The target is a STAS/SEC14 domain-containing protein from Sporocytophaga: MDTRPVYDIFYNPDLNVVVMNWYGYSTSRQLKSGSEKMLATLVEHKANKVLANIKDMILISTEDQNWIEHSFIPRSSEKGFKAIAIVKPTSYFNRVAIENIATKVENRDLVQIKIFDHEEEAIAWLKEVEIEKT

The starting binder is a nanobody (VHH): EVQLAESGGGLVEPGGSLRLSCAASGRTDDVALFGWGRQAPGKQRELVATIIEGDRILYVDSVKGRFTISRDNAKNTVYLQMNSLKPEDTAVYYCNAVLMITDDFQSTSWGQGTQVTVSS

Folding the sequences together gives this model.
Amino acid sequence: MDTRPVYDIFYNPDLNVVVMNWYGYSTSRQLKSGSEKMLATLVEHKANKVLANIKDMILISTEDQNWIEHSFIPRSSEKGFKAIAIVKPTSYFNRVAIENIATKVENRDLVQIKIFDHEEEAIAWLKEVEIEKT
Amino acid sequence: EVQLAESGGGLVEPGGSLRLSCAASGRTDDVALFGWGRQAPGKQRELVATIIEGDRILYVDSVKGRFTISRDNAKNTVYLQMNSLKPEDTAVYYCNAVLMITDDFQSTSWGQGTQVTVSS
Repeated sequence: MDTRPVYDIFYNPDLNVVVMNWYGYSTSRQLKSGSEKMLATLVEHKANKVLANIKDMILISTEDQNWIEHSFIPRSSEKGFKAIAIVKPTSYFNRVAIENIATKVENRDLVQIKIFDHEEEAIAWLKEVEIEKT
Repeated sequence: EVQLAESGGGLVEPGGSLRLSCAASGRTDDVALFGWGRQAPGKQRELVATIIEGDRILYVDSVKGRFTISRDNAKNTVYLQMNSLKPEDTAVYYCNAVLMITDDFQSTSWGQGTQVTVSS
């Protein structure tokens, strides 16, 4: 039996990014709690970039996708959230949901988002991506 | 803690069917999710079907329409009906349970696995 957190969110000072690790199933409340913790960490450390690792299956309902797109992204972008790299699992289980969110977020032009198969590629992109201050 | 015991694996021809069973015991009332995963040789274990609190059922695209997950609450047993089996479905199939210990922590249990072999 393996006990683990639903998420693990911390600041990486070497990369100047907030890291989010999601370890599996989460409820809508836990998704929102983790999202707000990411934003609080980002504001605390004056960071603008996020690395999100999807370690295992994650469920993202249509309602949760809408909350991310219409509530969280606009508010968090105003507080400095400008870029996120997502390292996804190889499974198809949540791929469509993640890709759908990324497309909707890119169309709003508030947060740059890109999906990667490997963490090394995600880190390289985060180092290169330019962010606007206004 | 939840203990899981799988059965029903075997050798089957392409296009055939198998029904896997997973007997659950222990803290089964605390389980938020039951599922089936599989691990093919040289690959990572992947979830293929889940049944979530409130009877919400999800499948990966590669098995959708062919596999059916169900639960018999009275027997604490989870089933995976596998139809139209393909050689690429060959794997060890594992039963999975996720318990929510707290709002911030979860526990994951896997069974010992049952071999499914689809060969022509």

The site spans the target's N-terminal stretch from M1, loop residues Y25 and L59, and helical residues R29, Q30 and F93. The binder's CDR3 runs along the N-terminal stretch, pairing backbone with backbone. All three CDRs meet target Y25, while CDR2 and the framework cover target F93.

Numbering is sequential along each chain, not an antibody scheme. All structures and outcomes here are computed predictions, and none comes from an assay. Each candidate is made from the best design so far, the parent.

Versus the parent, D104->N is predicted to bind about equally well. This CDR3 residue keeps its backbone hydrogen bond to target V6 and adds packing against target Y7, while binder T50 loses target F93. The edit is not kept.

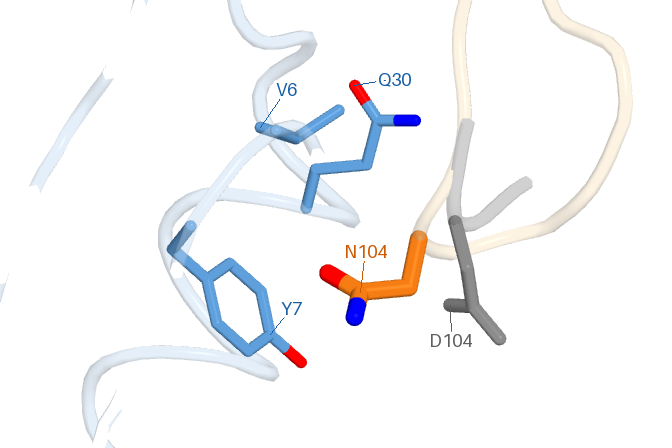
D104->N near target V6, Y7 and Q30, with the old side chain gray, the new one orange and target residues blue. In every panel, a dashed line is a polar contact in that particular model; the text goes by what most predictions agree on, which may be fewer bonds.

For R56->K, D104->E and F105->E together, the predicted call is better. In CDR2, position 56 trades a glancing contact with target S61 for one with E63. In CDR3, E104 keeps the backbone bond to target V6, and position 105 moves from target R4 and P5 to T3. The framework also gains packing on target I58 and Y92. No single edit can take the credit, and all three carry forward.

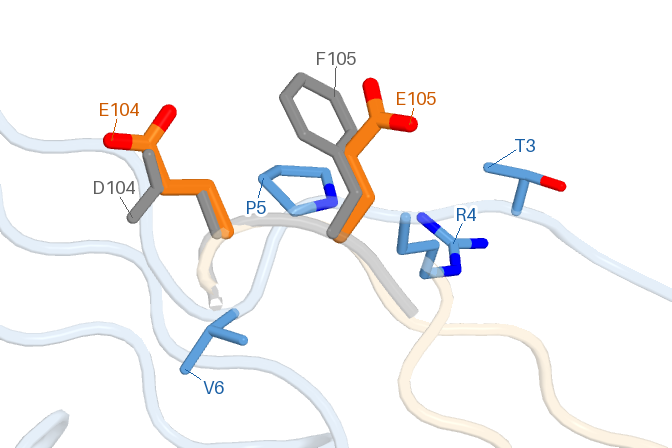
F105->E and D104->E beside target T3, R4, P5 and V6.

E104->D, E105->R and T108->E, when placed in the parent, shift predicted binding unfavorably. The pose changes, and these CDR3 positions let go of target V6, T3 and D2. Binder E108 instead meets target S91 and Y92 and forms a salt bridge with R95. The new contacts apparently do not repay the lost pairing, and the parent stays.

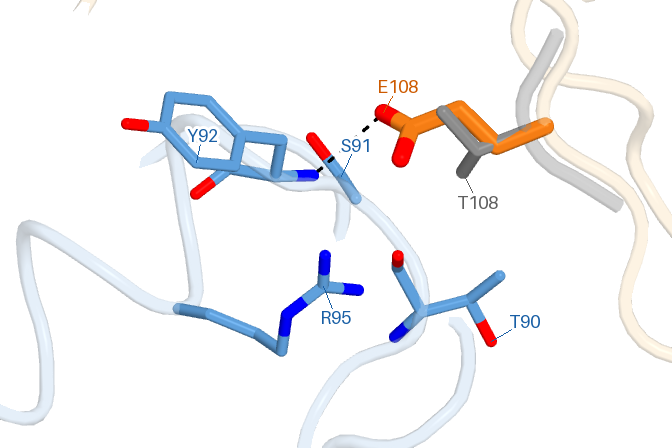
T108->E near target T90, S91, Y92 and R95, with the old binder laid onto the new pose.

The computed effect of Y59->L is strongly unfavorable for binding. This CDR2 tyrosine only grazes target F93, yet with leucine the binder cannot be placed reliably. So light a contact does not explain the loss.

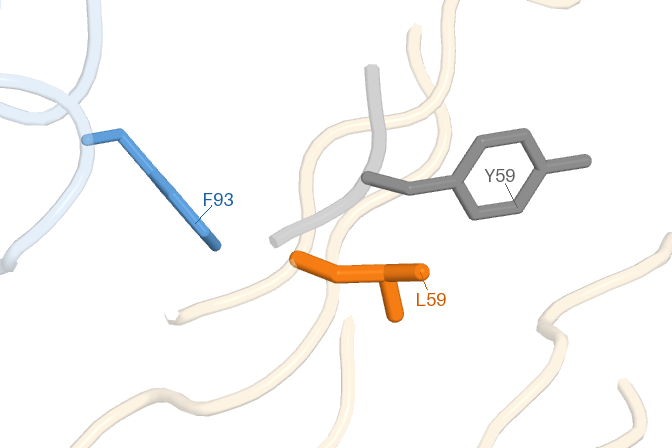
Y59->L beside target F93.

If I101->V were made, binding would be expected to suffer. One carbon shorter, this CDR3 side chain no longer holds target T3, and packing on target I58 and G24 is lost elsewhere. Isoleucine's extra reach seems useful.

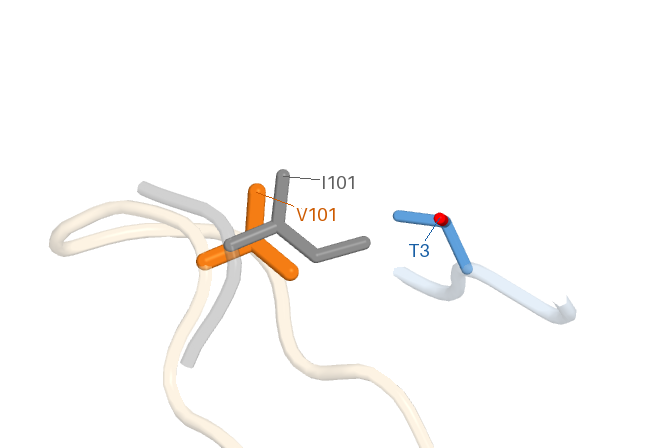
I101->V beside target T3.

For Y59->I against the parent, the predicted advantage goes to the parent. Again, a light touch on target F93 gives way to an uncertain pose. Since both aliphatic replacements lose, the tyrosine may support the binder's own structure around CDR2.

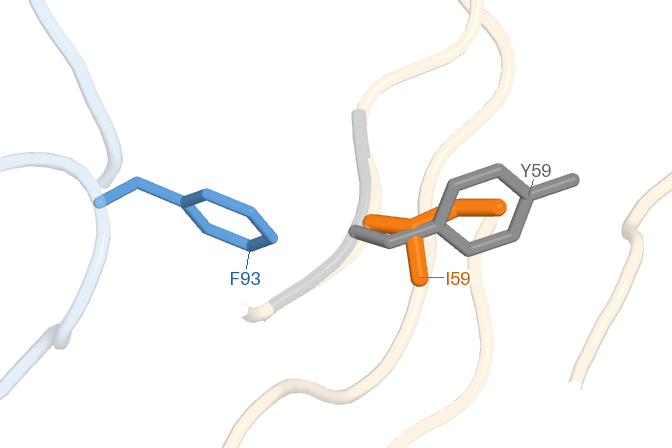
Y59->I near target F93, with the variant laid onto the earlier design's pose.

Versus the parent, S107->N is predicted to bind far worse. The CDR3 serine rests against target M1, and the variant has no dependable pose. A larger side chain may fit poorly where the two chains run close together.

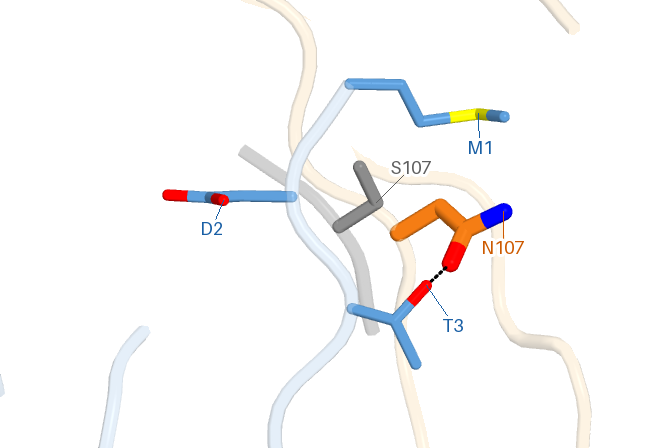
S107->N beside target M1, D2 and T3.

For E104->N, the predicted call is better. Glutamate holds target V6 through the main chain alone, whereas asparagine hydrogen-bonds to the backbone of both V6 and Y7. Its short amide, able to donate and accept, plausibly suits exposed peptide groups. Nearby CDR3 residues gain contacts with target T3, R4 and Q30, though contacts with G24 and D2 lapse. Asparagine lacks this double bond pattern in the first candidate, so its value appears to depend on its neighbors. This becomes the parent.

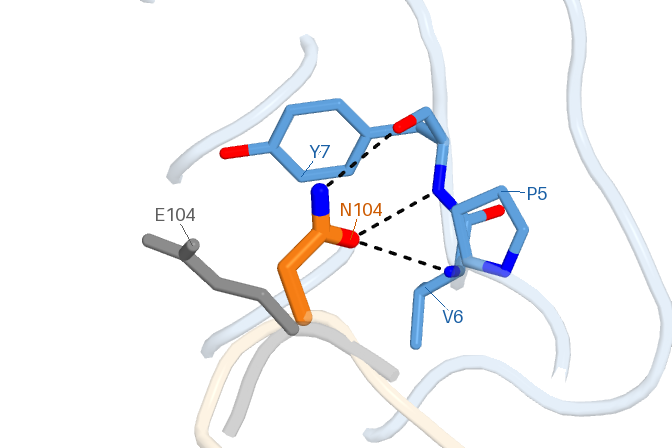
E104->N beside target P5, V6 and Y7.

K56->R, when placed in this parent, shifts predicted binding sharply for the worse. Binder K56 now forms a salt bridge with target E63, but arginine finds no lasting partner, and framework contacts with target Y92 disappear. Positive charge alone seems insufficient.

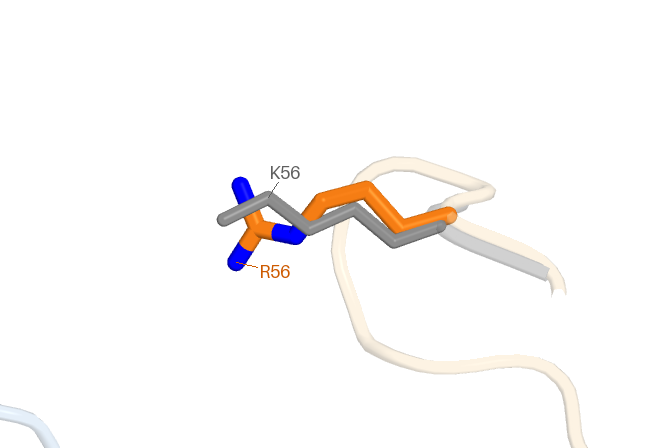
K56->R, with the old binder laid onto the new pose and no target residue close enough to draw.

The computed effect of I52->T, D55->G and N104->G together is strongly unfavorable. In CDR2, position 52 goes from packing against target Y25 and L59 to merely brushing Y25, while position 55 has no stable contact either way. G104 retains only a main-chain bond to target V6. This candidate alone cannot apportion the loss.

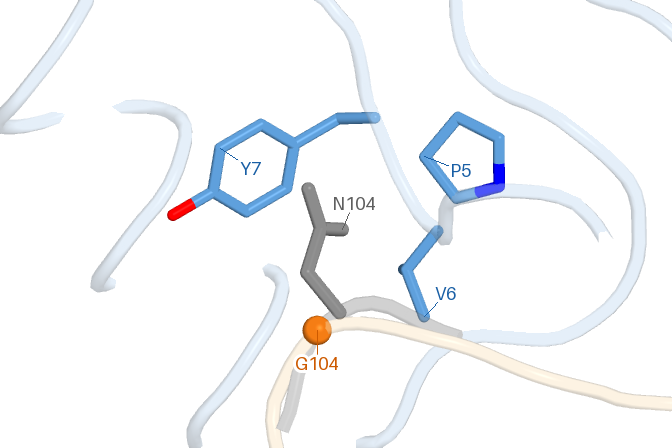
N104->G beside target P5, V6 and Y7.

If K56->T were made, binding would be expected to suffer greatly. Short, neutral threonine cannot form the salt bridge to target E63. Binder E53 and E105 also lose their hydrogen bonds to target Y25 and T3, suggesting that the disturbance spreads.

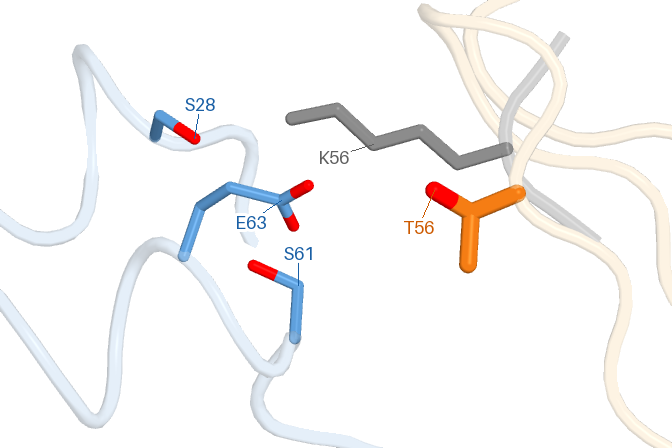
K56->T near target S28, S61 and E63.

For L33->F against the parent, the modelled advantage lies with the parent. This CDR1 position stays on target Y25, and the ring also reaches target I58. The contacts do not explain the decline, a reminder that more contact need not mean a better fit.

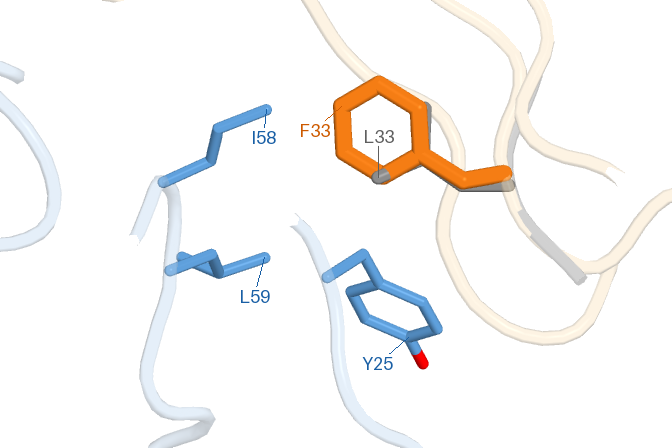
L33->F beside target Y25, I58 and L59.

Versus the parent, N104->S is predicted to bind far worse. Serine keeps only a main-chain bond to target V6, and binder E105 and Q106 lose contacts with target T3, R4 and P5. A shorter hydroxyl side chain apparently cannot stand in for the amide.

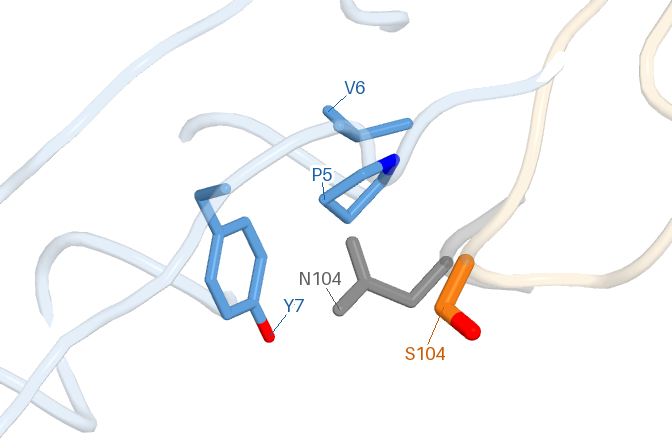
N104->S beside target P5, V6 and Y7.

For K56->H, L58->F and N104->V together, the predicted call is far worse. In the parent, these positions supply the salt bridge to target E63, packing on F93, and hydrogen bonds to V6 and Y7. No trustworthy pose emerges for the variant, and the three effects cannot be separated.

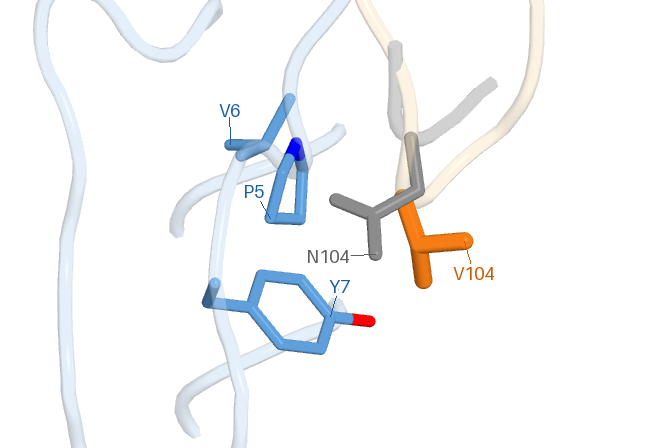
N104->V beside target P5, V6 and Y7.

N104->G, when placed alone in the parent, shifts predicted binding very unfavorably. Glycine pairs with the backbone of target V6 but loses Y7, and the distant salt bridge to target E63 also goes. This edit could therefore account for the loss in the earlier triple that contains it.

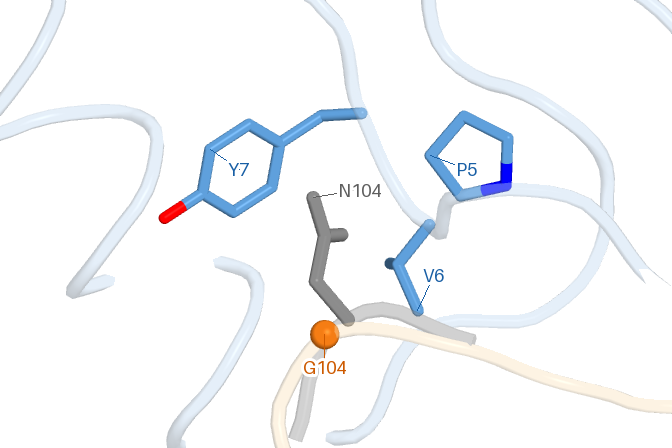
N104->G with target P5, V6 and Y7.

The computed effect of L33->I is strongly unfavorable for binding. Both isomers lie against target Y25, but binder D61 loses packing on target Y92 and binder S107 loses its bond to target D2. Branching nearer the backbone may alter how the binder sits, though the local contacts do not show why.

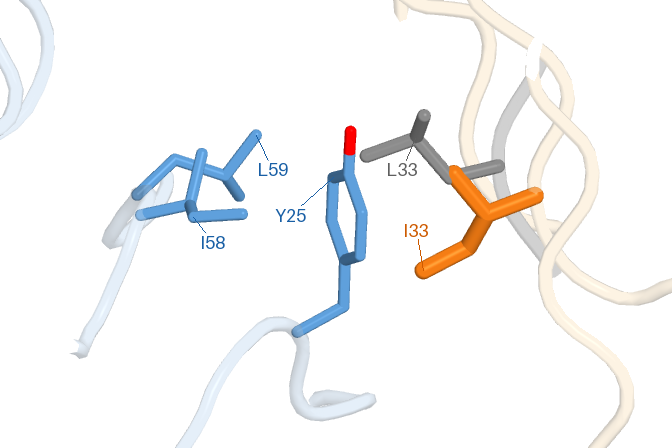
L33->I beside target Y25, I58 and L59.

If N104->L were made, binding would be expected to weaken greatly. Leucine keeps a main-chain bond to target V6 and leans on Y7, while neighboring CDR3 contacts with target T3, R4 and Q30 drop away. It is close to asparagine in size, which points to side-chain hydrogen bonding as the missing ingredient.

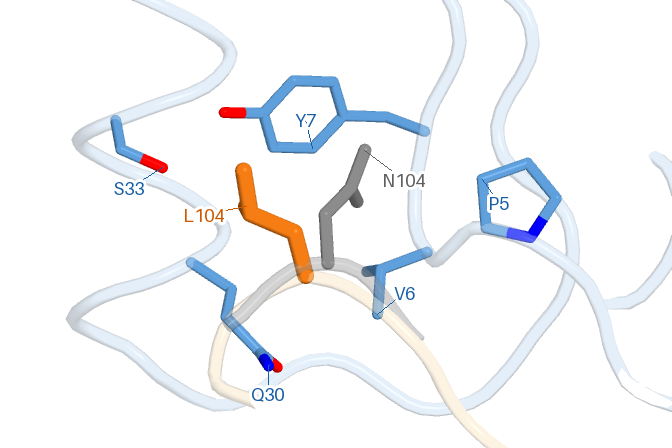
N104->L near target P5, V6, Y7, Q30 and S33.

For I52->T alone against the parent, the predicted advantage goes to the variant. Threonine stays against target Y25 but gives up L59. Binder M100 gains packing on target V6, and binder E53 loses its bond to target Y25. A smaller, more polar residue may let the loops settle differently. The edit is kept, showing that a losing combination can conceal a useful change.

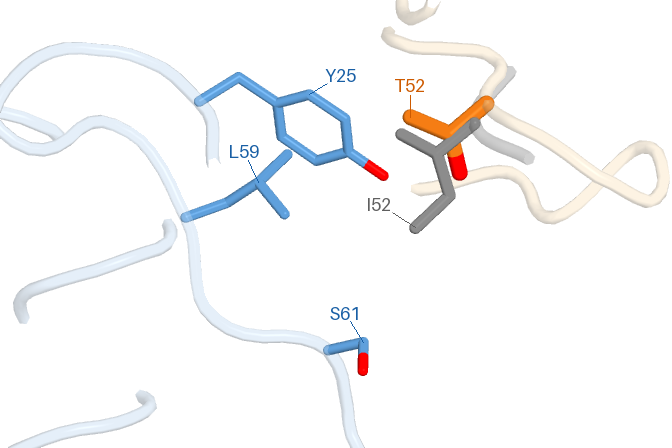
I52->T beside target Y25, L59 and S61.

This last candidate is the best design overall: EVQLAESGGGLVEPGGSLRLSCAASGRTDDVALFGWGRQAPGKQRELVATITEGDKILYVDSVKGRFTISRDNAKNTVYLQMNSLKPEDTAVYYCNAVLMITDNEQSTSWGQGTQVTVSS

It carries I52->T, R56->K, D104->N and F105->E relative to the start. It is predicted to bind far better than the starting binder, and its interface is modelled with confidence.

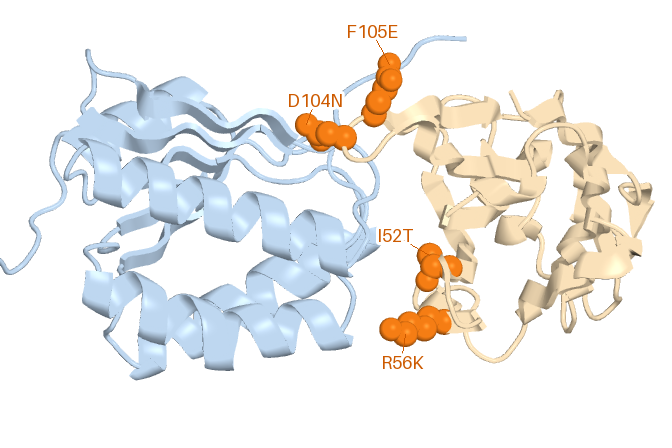
The final complex, with the target pale blue, the binder pale orange and side chains that differ from the start as orange spheres.

Against this target, the predictions favor a CDR3 that hydrogen-bonds along the N-terminal stretch. That means asparagine at binder position 104 for the backbone of target V6 and Y7, isoleucine at 101, and a small serine at 107 beside target M1. Binder E105 and Q106 extend this network and binder D103 pairs with target R29, though none of these is tested alone. Around target Y25, the preference is for leucine at binder position 33 and threonine at 52. CDR2 does best with lysine at 56 facing target E63 and tyrosine at 59, between the binder's L58 and V60, which cover target F93.

The predictions disfavor glycine, serine or leucine at 104, arginine or threonine at 56, leucine or isoleucine at 59, asparagine at 107, and phenylalanine at 33. Even conservative swaps such as L33->I and I101->V cost predicted binding, so exact shape appears to matter here as well as chemical class.